# Tuning a minibinder against Thermoprotei ubiquitin

The target is ubiquitin from Thermoprotei.

Target sequence: MPIVKYIANLKTRVGVDQEKIEARTLREVISKVSEKVTDLVDFDGKTTGLYVILVNDVDHRLLGEEYILGDNDVITILPVIHGG

Starting minibinder: MDDDDDEFFEEILEIFRKFKRRFREFMENNRDVSEEEIRLLRETAKAFKRILEEEEERRRRRQ

All structures and outcomes here come from a computational model, so they are predictions that no experiment has checked.

## Round 1: Lys18Arg/Glu55Ala

What does Lys18Arg/Glu55Ala, one mutation in each binder helix, do to the starting design? Predicted affinity increases, and this variant becomes the incumbent, the best design so far.

In helix 1, Lys18 rests against Asp57 in a target loop. Arg18 keeps that contact and adds a salt bridge, for which its broad, positively charged guanidinium group is well suited. Position 55, in helix 2, has no lasting target contact as either residue. The salt bridge is a tempting explanation, but the two mutations arrive together, so neither can claim the gain.

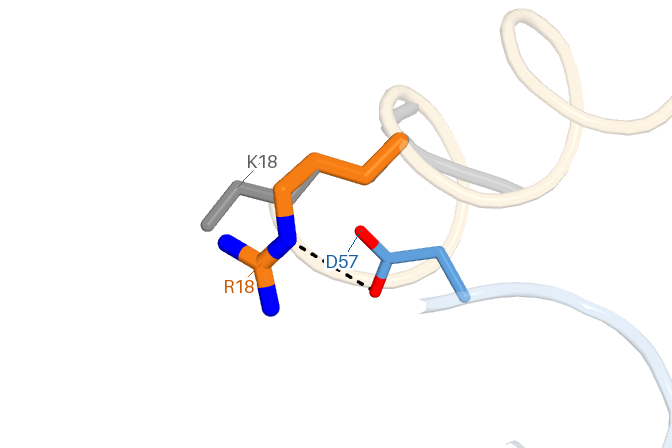
Lys18Arg beside target Asp57, with the old side chain in gray, the new one in orange and target residues in blue. Dashes in these pictures mark polar contacts in a single prediction; the text counts only contacts that most of the models share.

## Round 2: Leu41Gln

What if helix 2 trades a hydrophobic side chain for a polar one, through Leu41Gln? The mutation is expected to enhance affinity and is carried forward.

Leu41 lies against target Leu62, whereas Gln41 has no regular partner. Binder Phe23 takes over from Phe26 in touching Leu62, and binder Glu54 reaches target Ile81. The benefit may come from this repacking, since the contacts at position 41 alone do not explain it.

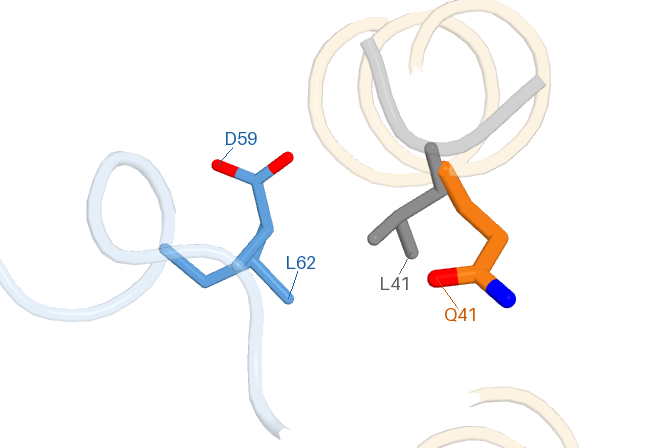
Leu41Gln with target Asp59 and Leu62.

## Round 3: Glu37Val/Thr44Pro

How does helix 2 respond to Glu37Val/Thr44Pro? The pair is predicted to destabilize the complex, so the incumbent stays.

Binder residue 37 touches target Leu62 either way. Thr44, however, both contacts target Val52 and hydrogen-bonds to target Asp59 and Arg61. Pro44 sits against Val52 and Asp59 without those bonds, and binder Phe48 loses Val52. Proline has no hydroxyl and tends to disrupt helices, which makes it the likelier cause, though it is not tested alone.

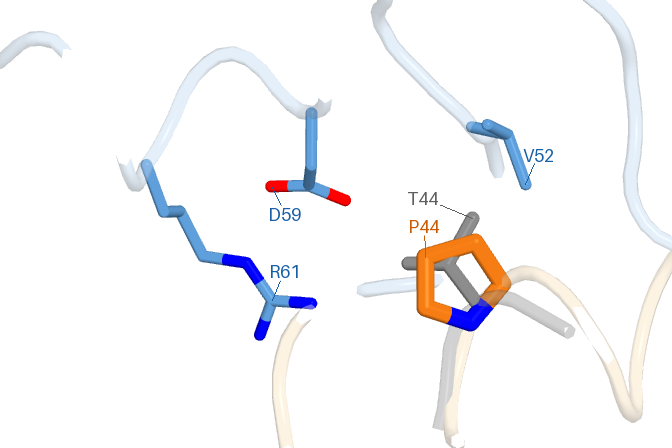
Thr44Pro with target Val52, Asp59 and Arg61.

## Round 4: Arg18Glu/Phe48Leu

Where does Arg18Glu/Phe48Leu, a charge reversal paired with a smaller hydrophobic residue, take the design? Predicted affinity decreases, and both mutations are dropped.

Binder Glu18 puts a negative charge beside target Asp57, replacing the salt bridge with probable repulsion. In helix 2, Phe48 spans Val52 and Leu78 on the target's strands, while Leu48 reaches only Leu78. Other packing shifts too, with binder Thr44 leaving Val52. Either mutation could account for the loss.

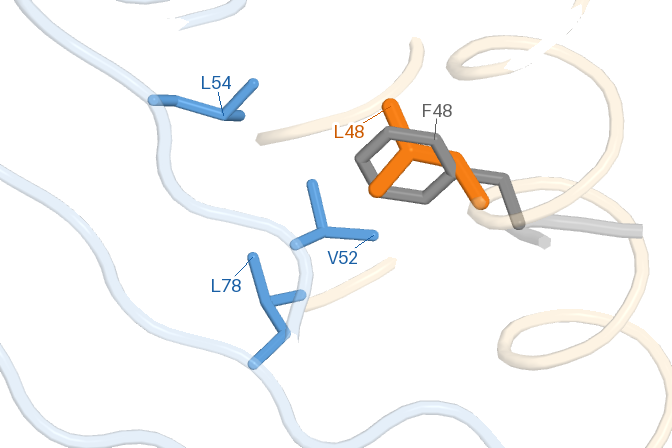
Phe48Leu with target Val52, Leu54 and Leu78.

## Round 5: Arg18Gln/Thr44Ile

And what about the uncharged replacements in Arg18Gln/Thr44Ile? They are expected to reduce affinity and are not kept.

Binder Gln18 still touches target Asp57 but cannot form a salt bridge. Ile44 is branched like threonine and contacts target Val52 and Asp59, but it lacks the hydroxyl, and the hydrogen bonds to Asp59 and Arg61 disappear. So does the salt bridge from binder Glu43 to target Arg61. Binder Gln41 picks up a hydrogen bond to Asp59, apparently too little to compensate.

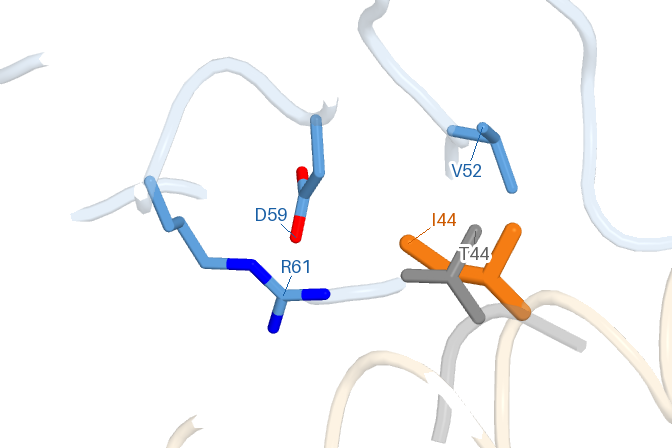
Thr44Ile with target Val52, Asp59 and Arg61.

## Round 6: Glu54Ile

What comes of placing a hydrophobic residue late in helix 2, with Glu54Ile? Predicted affinity is essentially unchanged, and the incumbent stays.

Both binder side chains lean on target Ile81. Pairing one isoleucine with another might look attractive, but the carbon portion of glutamate may already supply what this contact has to offer.

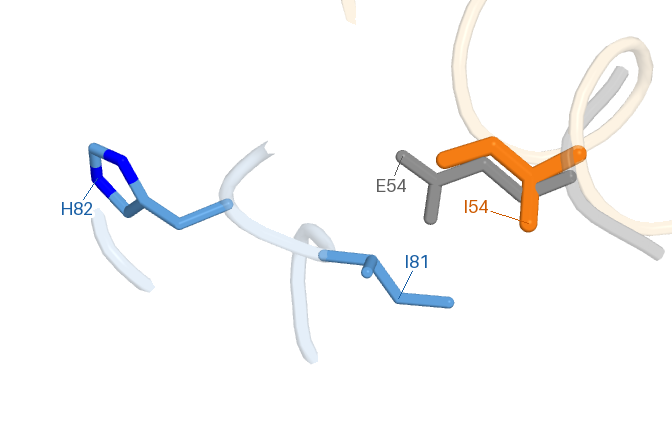
Glu54Ile with target Ile81 and His82.

## Round 7: Ile51Val

Does removing a single carbon from helix 2, through Ile51Val, register? It leaves the predicted stability of the complex about the same and is set aside.

In this comparison binder Ile51 meets target Leu78, while Val51 meets target Val80. Binder Ile12 now touches Leu78, so this hydrophobic patch seems able to rearrange around a small change.

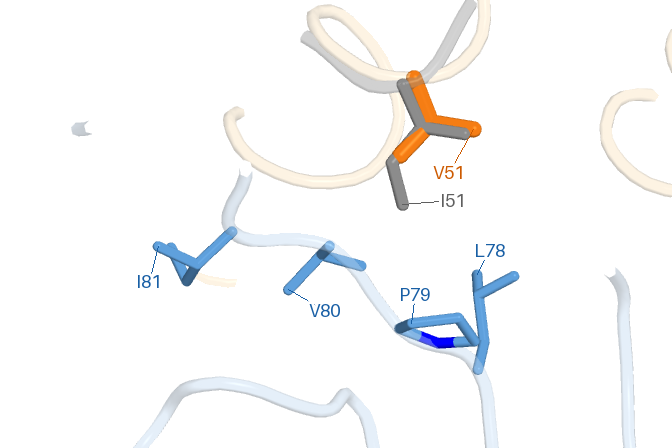
Ile51Val with target Leu78, Pro79, Val80 and Ile81.

## Round 8: Phe8Leu/Arg18Lys

What happens when helix 1 receives Phe8Leu/Arg18Lys? No appreciable change in affinity is expected, so the incumbent holds.

Binder Leu8 covers target Ala8 as phenylalanine does. Lys18 remains against target Asp57, without the salt bridge but still positively charged. Unless the two mutations offset each other, the charge may matter more than that particular bridge, a reason for caution in crediting arginine for round 1.

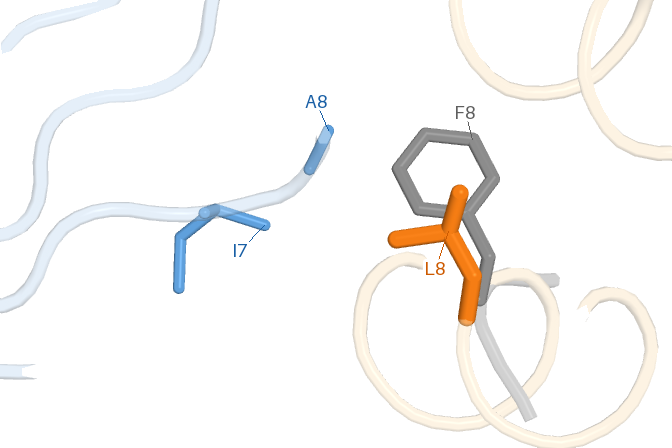
Phe8Leu with target Ile7 and Ala8.

## Round 9: Phe8Ile/Arg18Asp

How do the same positions fare with Phe8Ile/Arg18Asp? This combination is predicted to destabilize the complex and is discarded.

Binder Ile8 only grazes target Ala8. Asp18 gives up the salt bridge and brings its own carboxylate close to that of target Asp57. Every variant that removes the positive charge at position 18 has now lost predicted affinity, although each carries a second mutation.

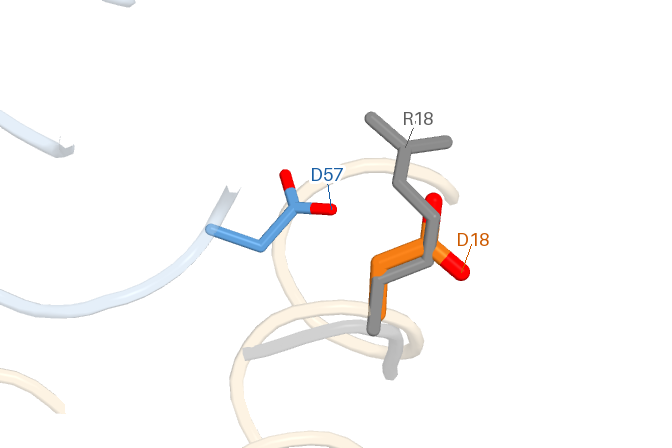
Arg18Asp beside target Asp57.

## Round 10: Phe8Ile/Arg58Ile

What does Phe8Ile do with a different companion, as Phe8Ile/Arg58Ile? Predicted affinity holds roughly steady, and neither mutation is adopted.

This time binder Ile8 sits against target Ala8, and binder Ile15 gains target Thr76. Near the end of helix 2, Arg58 only brushes target Ile81, and Ile58 makes no lasting contact. Because Ile8 is tolerated here, Asp18 becomes the stronger suspect in round 9.

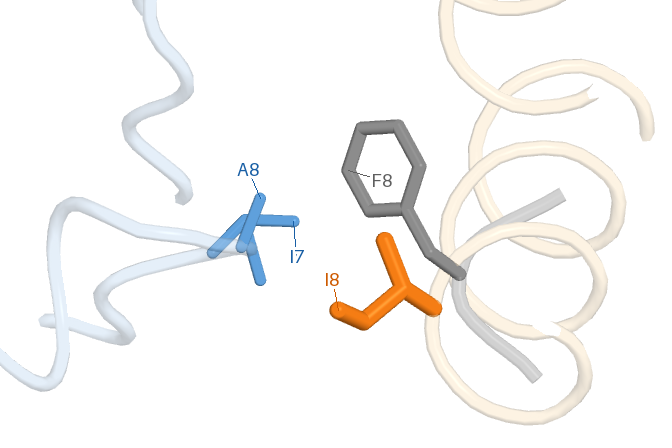
Phe8Ile with target Ile7 and Ala8.

## Round 11: Glu54His/Arg58Asp

What follows from changing the charges late in helix 2, with Glu54His/Arg58Asp? The complex is predicted to be about as stable as before, and the incumbent remains.

Binder His54 touches target Ile81, just as glutamate and isoleucine do. Asp58 loses arginine's faint contact with that residue. With such different side chains giving similar results, this end of the binder appears to place few demands on chemistry.

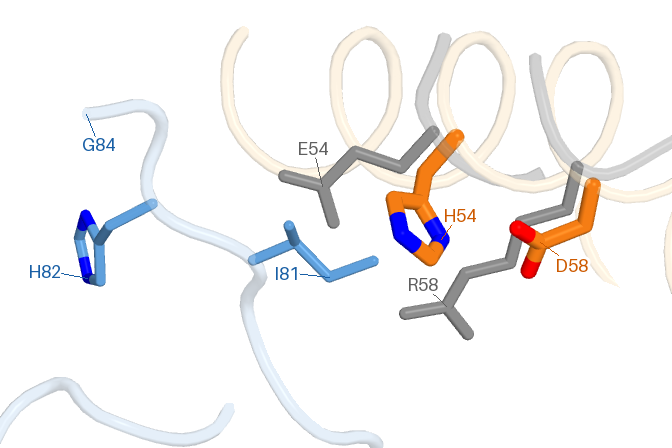
Glu54His/Arg58Asp with target Ile81, His82 and Gly84.

## Round 12: Arg22Trp/Glu37Tyr

What is the effect of adding an aromatic residue to each helix, through Arg22Trp/Glu37Tyr? Predicted affinity decreases sharply, and the pair is rejected.

Binder Arg22 hydrogen-bonds to the backbone of target Asn56 and lies along Asp57 and Val58. Trp22 retains only Val58, while Tyr37 keeps glutamate's contact with target Leu62. The disturbance spreads: binder Glu11, Phe19 and Phe23 lose target Ile7, Leu54 and Leu62, respectively. Bulky rings may unsettle the fit, and tryptophan brings no positive charge to the acidic loop, but the two mutations cannot be separated.

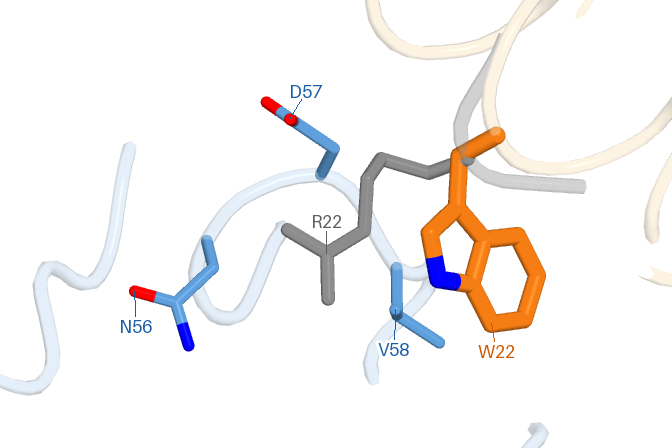
Arg22Trp with target Asn56, Asp57 and Val58.

## Round 13: Glu37Asp

What about shortening an acidic side chain in helix 2, with Glu37Asp alone? It is predicted to stabilize the complex, giving a new incumbent.

Binder Asp37 touches target Leu62 as Glu37 does, and no other contact changes, so the contacts do not explain the gain. A short polar residue may simply sit more comfortably here. The valine and tyrosine variants are compatible with that idea, though both have other mutations.

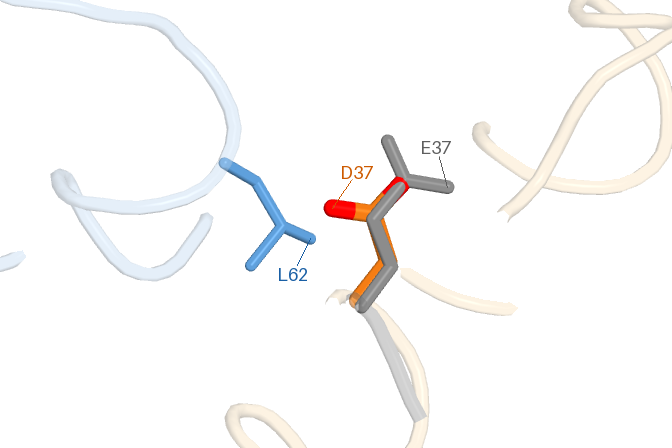
Glu37Asp beside target Leu62.

## Round 14: Glu11His/Phe23Met

How does the new incumbent take Glu11His/Phe23Met, both in helix 1? The pair is expected to reduce affinity and is left behind.

In the incumbent, binder Glu11 forms a salt bridge with target Lys11; His11 touches target Ile7 instead. Binder Phe23 rests on target Leu62, where the more flexible Met23 makes no lasting contact. The loss could be electrostatic, hydrophobic or both.

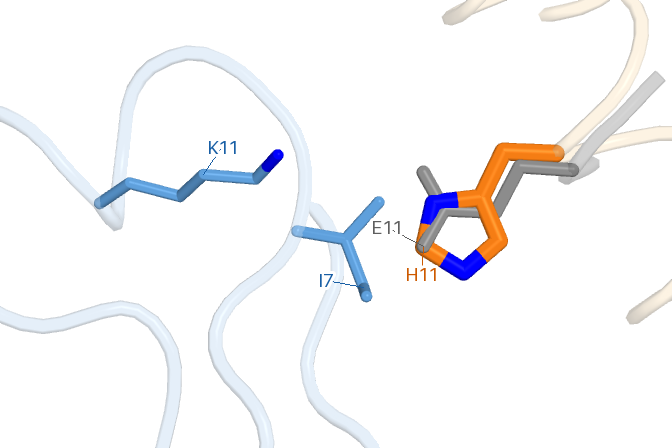
Binder Glu11His with target Ile7 and Lys11.

## Round 15: Asp2Pro/Ala47Thr

What does Asp2Pro/Ala47Thr bring to the binder's opening loop and second helix? Predicted affinity increases, and both mutations join the incumbent.

Position 2 has no regular target contact before or after. Thr47, like Ala47, meets Val80 in a target loop, and binder Ile12 gains target Leu78. The larger threonine may fill the space by Val80 more fully, or proline may stiffen the binder's N-terminus. No variant tests either alone.

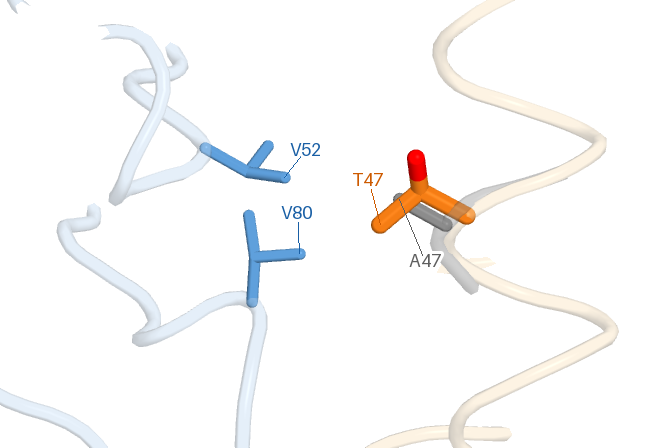
Ala47Thr with target Val52 and Val80.

## Round 16: Phe48Leu

What does Phe48Leu do by itself? It is expected to reduce affinity, so phenylalanine stays.

Binder Phe48 bridges target Val52 and Leu78, but Leu48 holds only Val52, and binder Thr44 slips from Val52 toward target Asp59. In round 4, leucine held only Leu78. It seems too small to cover both at once, and here the predicted loss can be assigned to this one mutation.

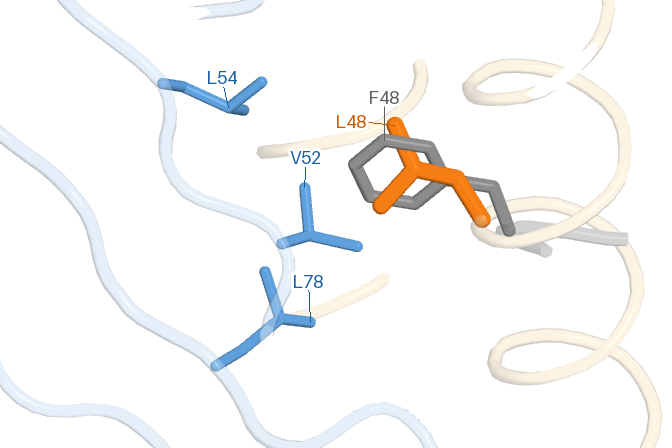
Phe48Leu with target Val52, Leu54 and Leu78.

## Round 17: Arg22Lys

What if one basic residue replaces another in helix 1, as in Arg22Lys? Predicted affinity hardly moves, and the incumbent keeps arginine.

Binder Lys22 stays against target Asp57 but loses the hydrogen bond to the backbone of target Asn56. That bond therefore looks dispensable. A long, positively charged side chain may be enough, which would also fit the tryptophan result in round 12.

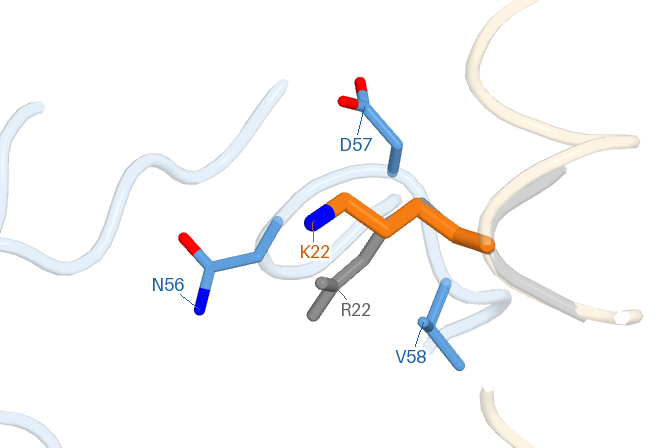
Arg22Lys with target Asn56, Asp57 and Val58.

## Round 18: Phe26Ile/Phe48Leu

How does the design respond when two phenylalanines become aliphatic, through Phe26Ile/Phe48Leu? The pair is predicted to destabilize the complex severely and is not carried forward.

In helix 1, Phe26 lies against target Leu62, which Ile26 scarcely reaches. Binder Leu48 keeps target Leu78 but loses Val52, and the binder settles into a different pose. The predicted loss exceeds that of Phe48Leu alone, suggesting that Phe26 helps hold the binder in place, at least when position 48 is weakened.

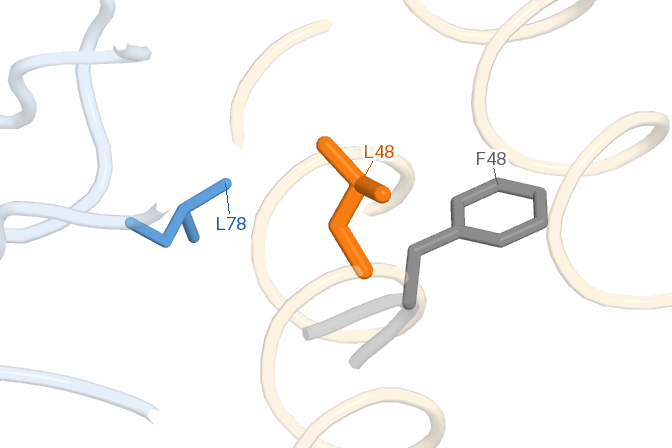
Phe48Leu with target Leu78, with the old binder laid onto the new pose.

## Round 19: Met27Leu

What difference does Met27Leu make in helix 1? Affinity is expected to stay about the same, and the incumbent stands.

Neither side chain has a lasting contact with the target. Both are hydrophobic, similar in size and comfortable in a helix, so the exchange probably changes little within the binder either.

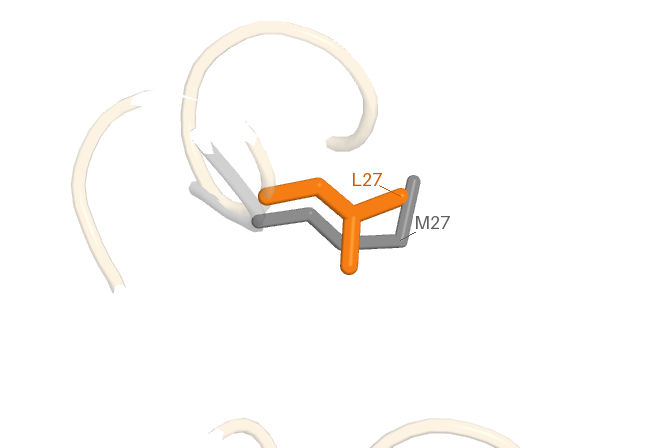
Met27Leu, with no target residue close enough to be drawn.

## What this target wants from a binder

The best design is the incumbent from round 15, carrying Asp2Pro/Lys18Arg/Glu37Asp/Leu41Gln/Ala47Thr/Glu55Ala. Its predicted affinity is far higher than that of the starting design, and its interface is modelled with confidence.

Final minibinder: MPDDDDEFFEEILEIFRRFKRRFREFMENNRDVSEEDIRLQRETAKTFKRILEEAEERRRRRQ

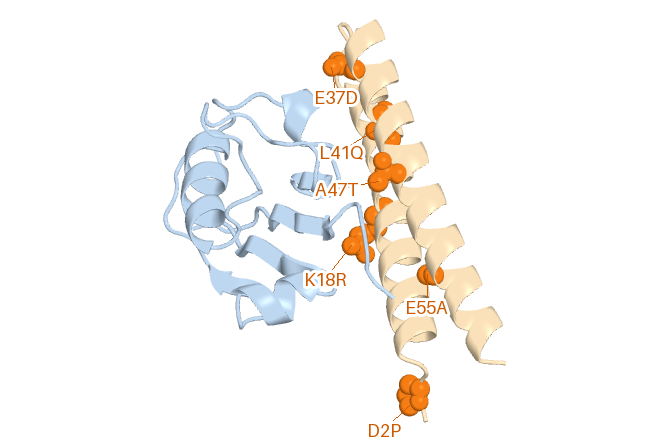
The final complex, with the target in pale blue, the binder in pale orange and side chains that differ from the start as orange spheres.

The predictions favor broad hydrophobic cover over the target's strands. Binder Phe48, spanning target Val52 and Leu78, has the clearest support. Around it, binder Ile12 and Ile51 meet Leu78, Phe19 meets Leu54, Ile15 meets Ile7, and Thr47 meets Val80. At target Leu62, they favor the rings of binder Phe23 and Phe26 alongside Leu40, with polar Asp37 and Gln41 nearby.

The target's charged residues appear to want complementary partners. The predictions favor arginine or lysine at binder positions 18 and 22, facing target Asp57. They also favor keeping binder Thr44, which hydrogen-bonds to target Asp59 and Arg61, next to Glu43 and its salt bridge with Arg61. Binder Glu11 may be worth keeping too, although its bridge to target Lys11 is absent from the final model. Binder positions 8, 27, 51, 54 and 58 appear tolerant of the replacements tried.

Above all, the predictions argue against shrinking binder Phe48, especially together with Phe26. With less certainty, because these mutations come only in pairs, they also disfavor an acidic or neutral residue at 18, losing the hydroxyl at 44, and bulky aromatics at 22 and 37.